# Substitutions in a helical minibinder against a Bacillales post-transcriptional regulator

The starting design is an 83-residue minibinder that lays its first and third helices across a helical face of a post-transcriptional regulator from Bacillales.

Target sequence: MESKYNSKLKKQQERELLDEYHKLVTEQALEPLYQSFIEWKQGELPYFELTERIHLFHKKNQEIYKDFEYTGRQELVLLAKMKLGRLTKEEILEYSWLLERWGYEDNNS

Starting binder: MSPEVERRYDEAYREFDRVLADRDRLTLEELRARLGAVYDALQPILDLARRIGDEEGFHVVRRLQSSVGAVYAIVSKLIAEEQ

Co-folded model of the target and the binder:
Amino acid sequence: MESKYNSKLKKQQERELLDEYHKLVTEQALEPLYQSFIEWKQGELPYFELTERIHLFHKKNQEIYKDFEYTGRQELVLLAKMKLGRLTKEEILEYSWLLERWGYEDNNS
Amino acid sequence: MSPEVERRYDEAYREFDRVLADRDRLTLEELRARLGAVYDALQPILDLARRIGDEEGFHVVRRLQSSVGAVYAIVSKLIAEEQ
Repeated sequence: MESKYNSKLKKQQERELLDEYHKLVTEQALEPLYQSFIEWKQGELPYFELTERIHLFHKKNQEIYKDFEYTGRQELVLLAKMKLGRLTKEEILEYSWLLERWGYEDNNS
Repeated sequence: MSPEVERRYDEAYREFDRVLADRDRLTLEELRARLGAVYDALQPILDLARRIGDEEGFHVVRRLQSSVGAVYAIVSKLIAEEQ
């Protein structure tokens, strides 16, 4: 009972974490598009160029959705923790080889 | 992807492109309203894909709806900044 309850809570927390990470990645991809809208509004970007940049954003957004649809859940949870700054010391030690491949830098040094 | 979901998706995508082609003639509020209409028009297509079990079609339509929503949010931010 308690183990099953704790597993349910862990899965809920993982879903919330992955939702937060998906939002972060999407917001990062949106920043260049937001700047393009500003340029367009200022008269510095022609309309056909803004349309192309919207299509490029859509292509990137499709890639983001596919990453969250197809990447294995446990690997994705660890990556989300790394990017959101929520790795525990135990996780850093246990997965150091993978985190180094992902470019993790320990800021304590 | 089922032919009916694909046909309706293509129609919605063309409307999205039409909104983008018209944007220089629109106020930001009109642009947001037209983007919202595209977003809303995609929902019945998602519902259809789910009902007939077209998982590929569902994901394709969902990704477009997400992108339209993101553009809607940018325009909303620009509107708020004018005030």

Binder helix 3 runs from the target's polar N61 and E69, past H58, to a hydrophobic patch around L30, Y34 and F37. Helix 1 follows target H58 and I54 toward Y47 and W40, where the start of helix 2 joins in. All structures and binding outcomes here are computed predictions, not measurements.

Each variant is built on the best design so far, the incumbent, and compared with it. Substituted positions always belong to the binder.

## A21G

A21, in helix 1, has no consistent contact with the target. The glycine variant ranks lower than the starting design. It makes no contact either, so the cost may lie in glycine's poor helix propensity.

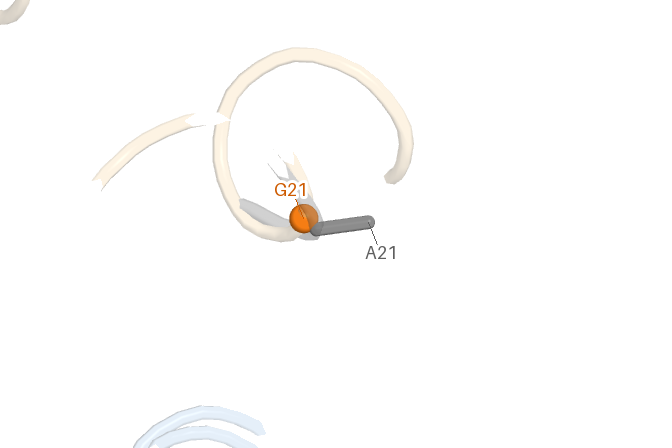
A21G, with the old side chain gray and the new orange; target residues, otherwise blue, are too distant to draw. In every panel, a dashed line is a polar contact in that particular model; the text counts only contacts that most of the models share.

## S67N

S67, in helix 3, rests against target H58 and hydrogen-bonds to H58 and N61. With asparagine, the design scores far below the incumbent. No reliable bound arrangement emerges; the longer amide plausibly fits poorly where a short hydroxyl sat.

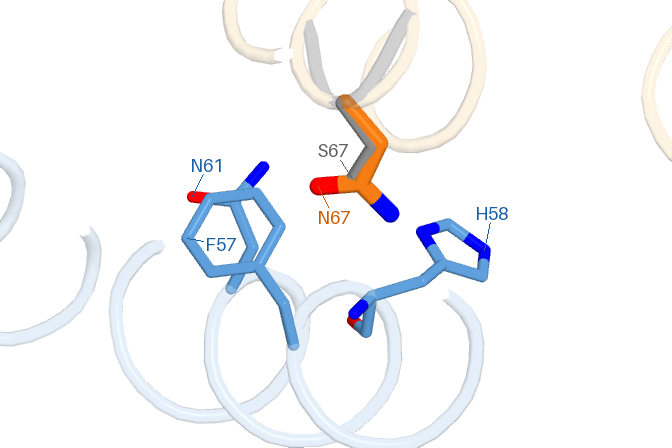
S67N overlaid on the earlier pose, beside target F57, H58 and N61.

## S67T

The same serine, bonded to target H58 and N61, now becomes threonine. This is a better predicted binder and becomes the incumbent. T67 retains the hydrogen bonds and also meets target F57, suggesting that its extra methyl adds packing without displacing the hydroxyl.

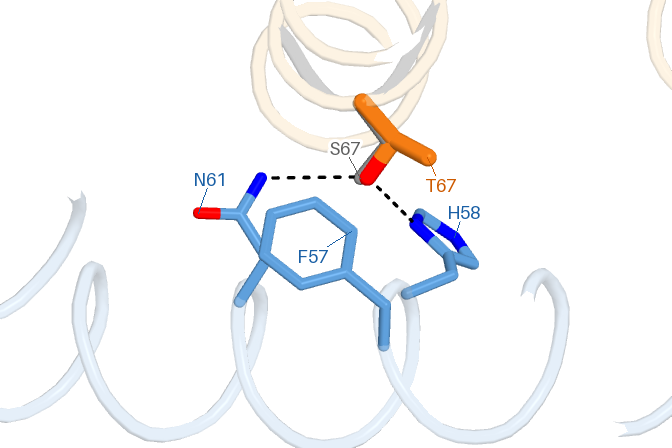
S67T beside target F57, H58 and N61.

## L28W

L28, in helix 2, lies against target W40 and K41. The tryptophan variant ranks far lower. Its placement on the target is uncertain, perhaps because an indole is too bulky for the space leucine fills.

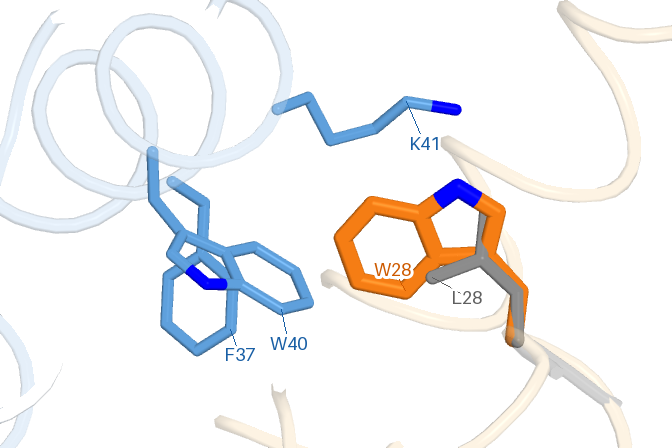
L28W overlaid on the earlier pose, near target F37, W40 and K41.

## D24Y, H59N, A70L and I74M

In helix 1, D24 hydrogen-bonds to target W40. In helix 3, H59 touches target E69, A70 meets L30 and F57, and I74 nestles among L30, L33, Y34 and F37. The variant scores far below the incumbent and yields no dependable complex. Crowding of the hydrophobic patch is possible, but no single substitution can be blamed.

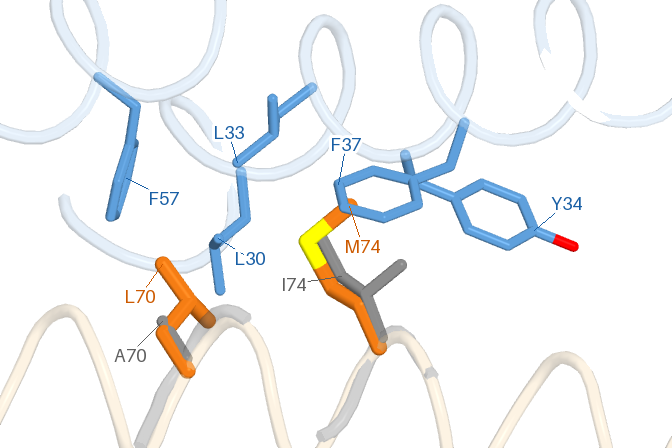
I74M and A70L overlaid on the earlier pose, with target L30, L33, Y34, F37 and F57.

## S66A

S66, in helix 3, hydrogen-bonds to target N61 and Y65 and leans on the tyrosine. With alanine, the modelled interface deteriorates. A66 still touches Y65, so the missing hydroxyl and its bonds are the likely cause.

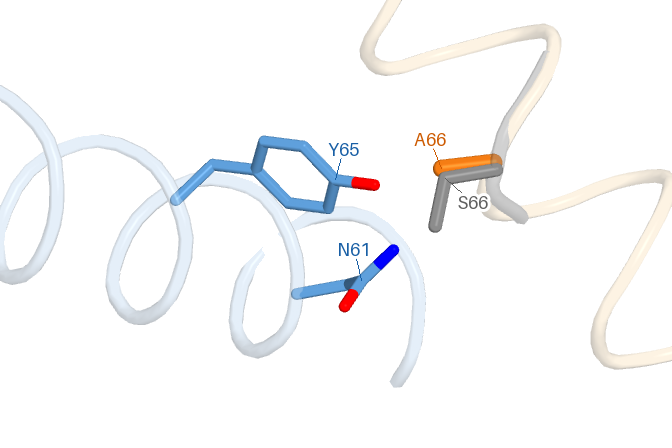
S66A beside target N61 and Y65.

## A21Y, R23Y, L31N and R62Y

R23, in helix 1, lies along target W40, Y47 and L50, hydrogen-bonding to T51 and the Y47 backbone. A21 grazes target Y47, L31 in helix 2 grazes W40, and R62 in helix 3 rests on Y65. The combination is a poorer predicted binder.

Y23 reaches target F37 but lacks arginine's hydrogen bonds, while Y21 and Y62 add no new partners and N31 loses touch. Despite some gains elsewhere, binder D24 and L28 let go of W40, and Y13 leaves H58. These scattered losses may explain the result.

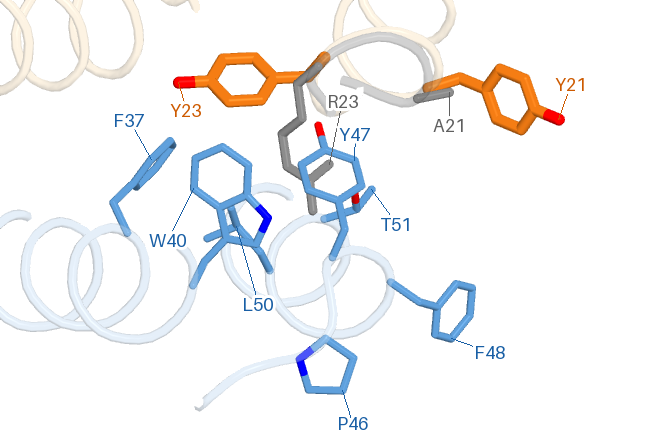
R23Y and A21Y with nearby target residues, including F37, W40 and Y47.

## K77V

K77, late in helix 3, lies against target Y34. Valine here ranks far lower. It only brushes the ring, and binder R63 loses contact with target K66. Lysine's long aliphatic stem probably supplies reach that valine lacks, and valine is also less comfortable in a helix.

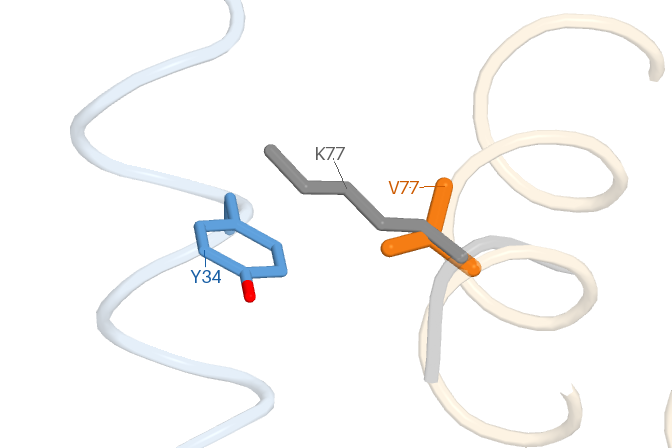
K77V beside target Y34.

## V71A

V71, in helix 3, contacts target F37. The alanine variant is a much poorer predicted binder, with no trustworthy docking geometry. Trimming the side chain likely leaves a gap in the hydrophobic centre of the interface.

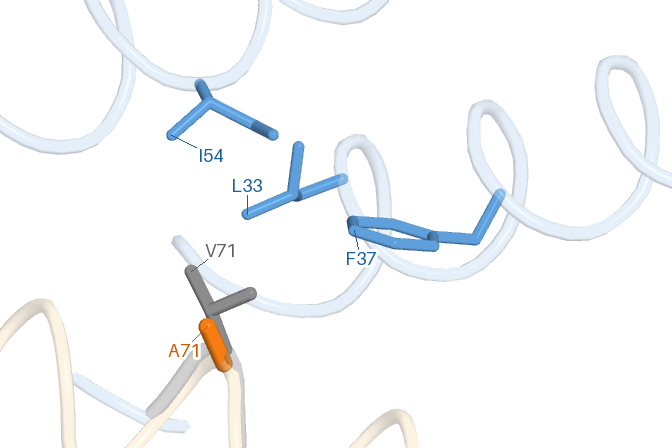
V71A overlaid on the earlier pose, near target L33, F37 and I54.

## R23I

Isoleucine replaces the arginine that spans target W40, Y47 and L50 and bonds to T51 and the Y47 backbone. The modelled interface improves, and R23I is carried forward with S67T.

I23 gives up the hydrogen bonds and sits against target F37, W40 and Y47. Binder L20 now meets T51, and D24 meets Y47. This aromatic pocket seems to suit a compact hydrophobe better than a charged group that is costly to strip of water.

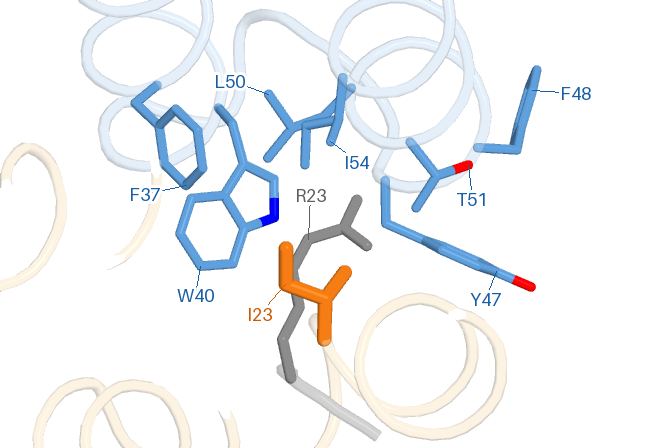
R23I among target residues including F37, W40, Y47 and T51.

## Y13H, I23W, D24I and V75Y

In helix 1, Y13 touches target H58, I23 occupies the aromatic pocket, and D24 bonds to W40 while contacting Y47. V75, in helix 3, skims target F37. The variant scores far below the incumbent.

Y75 gains fuller contact with F37, but W23 loses that ring, H13 and I24 disengage, and binder L28 leaves W40 and K41. The added bulk may be prising this end of the interface open.

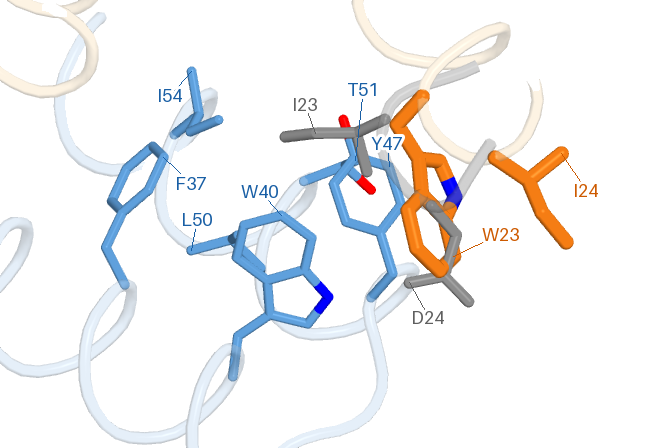
I23W and D24I near target F37, W40, Y47 and their neighbours.

## I23V, L28H, I74E and E81R

I23 sits in the aromatic pocket, L28 against target W40 and K41, and I74 in the hydrophobic patch; E81, in helix 3, hydrogen-bonds to target Y34. This variant ranks far lower and cannot be placed with confidence. Burying a charge at position 74 is a reasonable suspect, though its effect is not isolated.

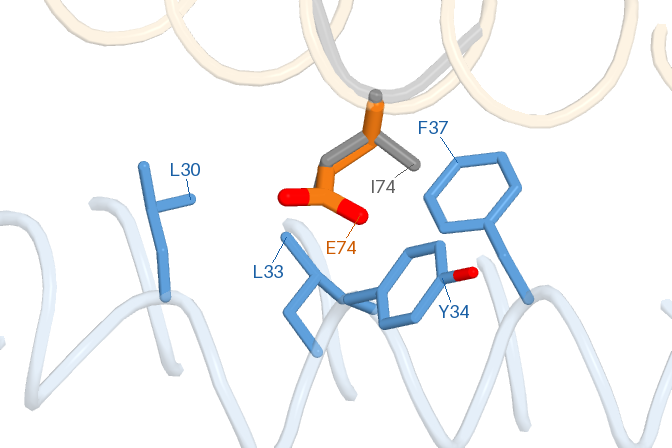
I74E overlaid on the earlier pose, with target L30, L33, Y34 and F37.

## S66V

Valine replaces the serine bonded to target N61 and Y65. The result is a poorer predicted binder. V66 only grazes N61, although binder H59 picks up a hydrogen bond to Y65. As with alanine, losing the hydroxyl is the simplest explanation.

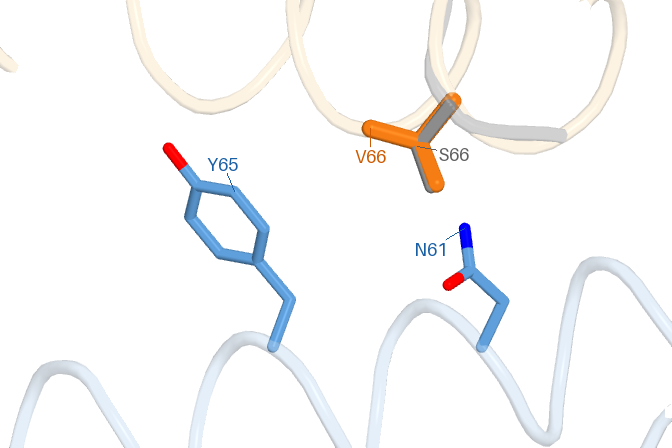
S66V beside target N61 and Y65.

## D24V, R62E, L64V and S66A

D24 engages target W40 and Y47. In helix 3, R62 rests on target Y65, L64 on H58, and S66 bonds to N61 and Y65. The modelled interface deteriorates.

V64 keeps its contact, but positions 24 and 66 lose their hydrogen bonds, and E62 brings negative charge near target E69. S66A was unfavorable alone and probably contributes again.

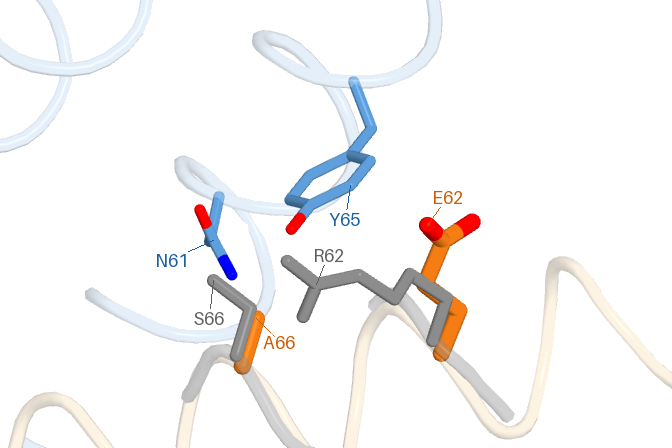
S66A and R62E beside target N61 and Y65.

## A21G, H59R, Q65H and Y72R

A21 brushes target Y47, and H59 touches and hydrogen-bonds to target E69. Q65 and Y72, in helix 3, have no persistent target partners. The variant scores above the incumbent, and all four substitutions are kept.

R59 lies against E69 without the hydrogen bond, and binder V75 settles onto target F37. G21 still brushes Y47, while H65 and R72 stay clear. Positive charge near E69 might help, but the contacts do not settle the cause. Since A21G alone ranked lower, it may just be a passenger.

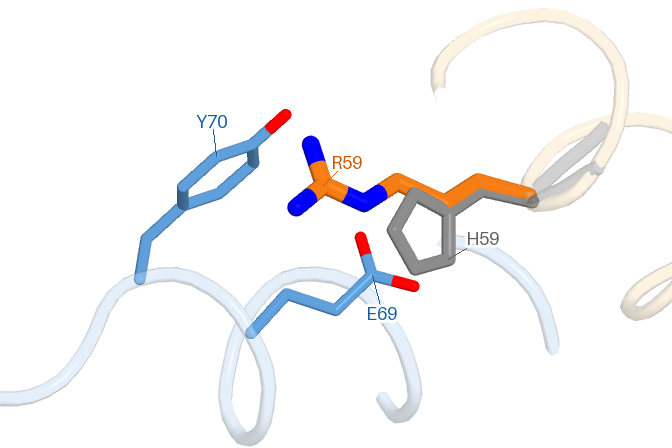
H59R beside target E69 and Y70.

## E82L

E82, at the end of helix 3, forms a salt bridge with target K41. The leucine variant ranks about level, so the incumbent stays. The bridge disappears, as does binder D24's bond to W40, suggesting that neither is essential here.

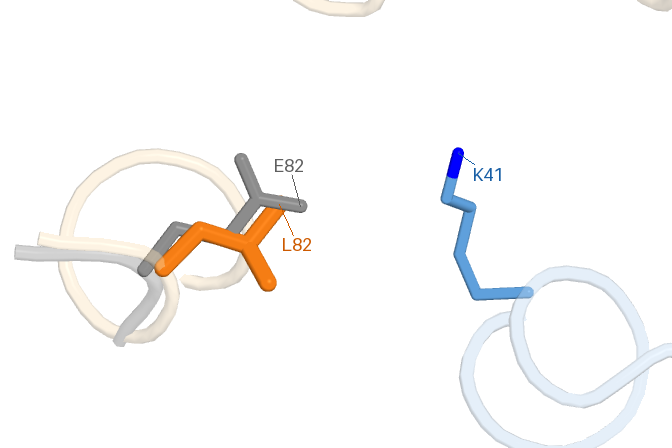
E82L near target K41.

## I23F, L64H, A70D and E82D

In the incumbent, I23 contacts target W40 and Y47, L64 meets H58, A70 meets L30 and F57, and E82 pairs with K41. The variant scores about the same and is not adopted.

F23 spreads across target F37, W40, L50 and I54, while binder V71 and V75 lose F37 and H64 only skims H58. D70 and D82 keep their predecessors' partners. Gains may offset losses, though the contacts do not explain why aspartate is tolerated beside hydrophobic residues.

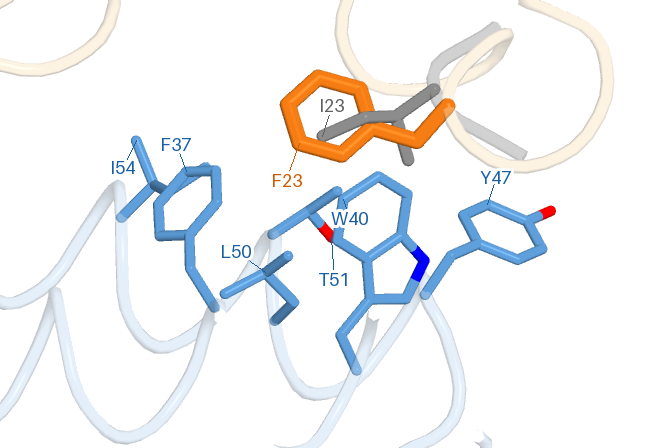
I23F among target F37, W40, Y47, L50, T51 and I54.

## The best design and what the target wants

The best design carries A21G, R23I, H59R, Q65H, S67T and Y72R. It is a far better predicted binder than the start, with a confidently modelled interface.

Final binder: MSPEVERRYDEAYREFDRVLGDIDRLTLEELRARLGAVYDALQPILDLARRIGDEEGFRVVRRLHSTVGAVRAIVSKLIAEEQ

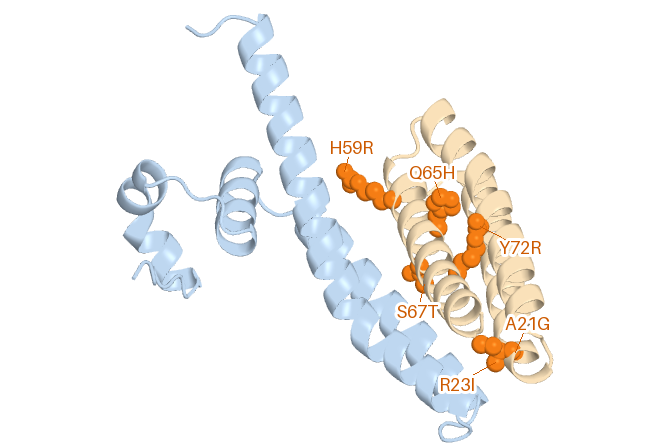
The final complex, with the target pale blue, the binder pale orange and side chains that differ from the start as orange spheres.

The predictions favor small hydroxyl residues facing target H58, N61 and Y65: serine at binder position 66, and threonine at 67, which also reaches F57. Around target Y34, F37 and W40, they favor well-fitted aliphatic side chains, namely binder I23, L28, V71 and the long stem of K77. Binder I74 belongs to this patch too, though it changes only in combinations. Arginines at 59, 62 and 63 plausibly complement target E69, while the terminal salt bridge appears optional.

The changes to avoid, on these predictions, are removing the hydroxyl at 66, placing asparagine at 67, shrinking 71, shortening 77 to valine and enlarging 28 to tryptophan. Acidic residues at 62 and 74 also look risky, on weaker evidence.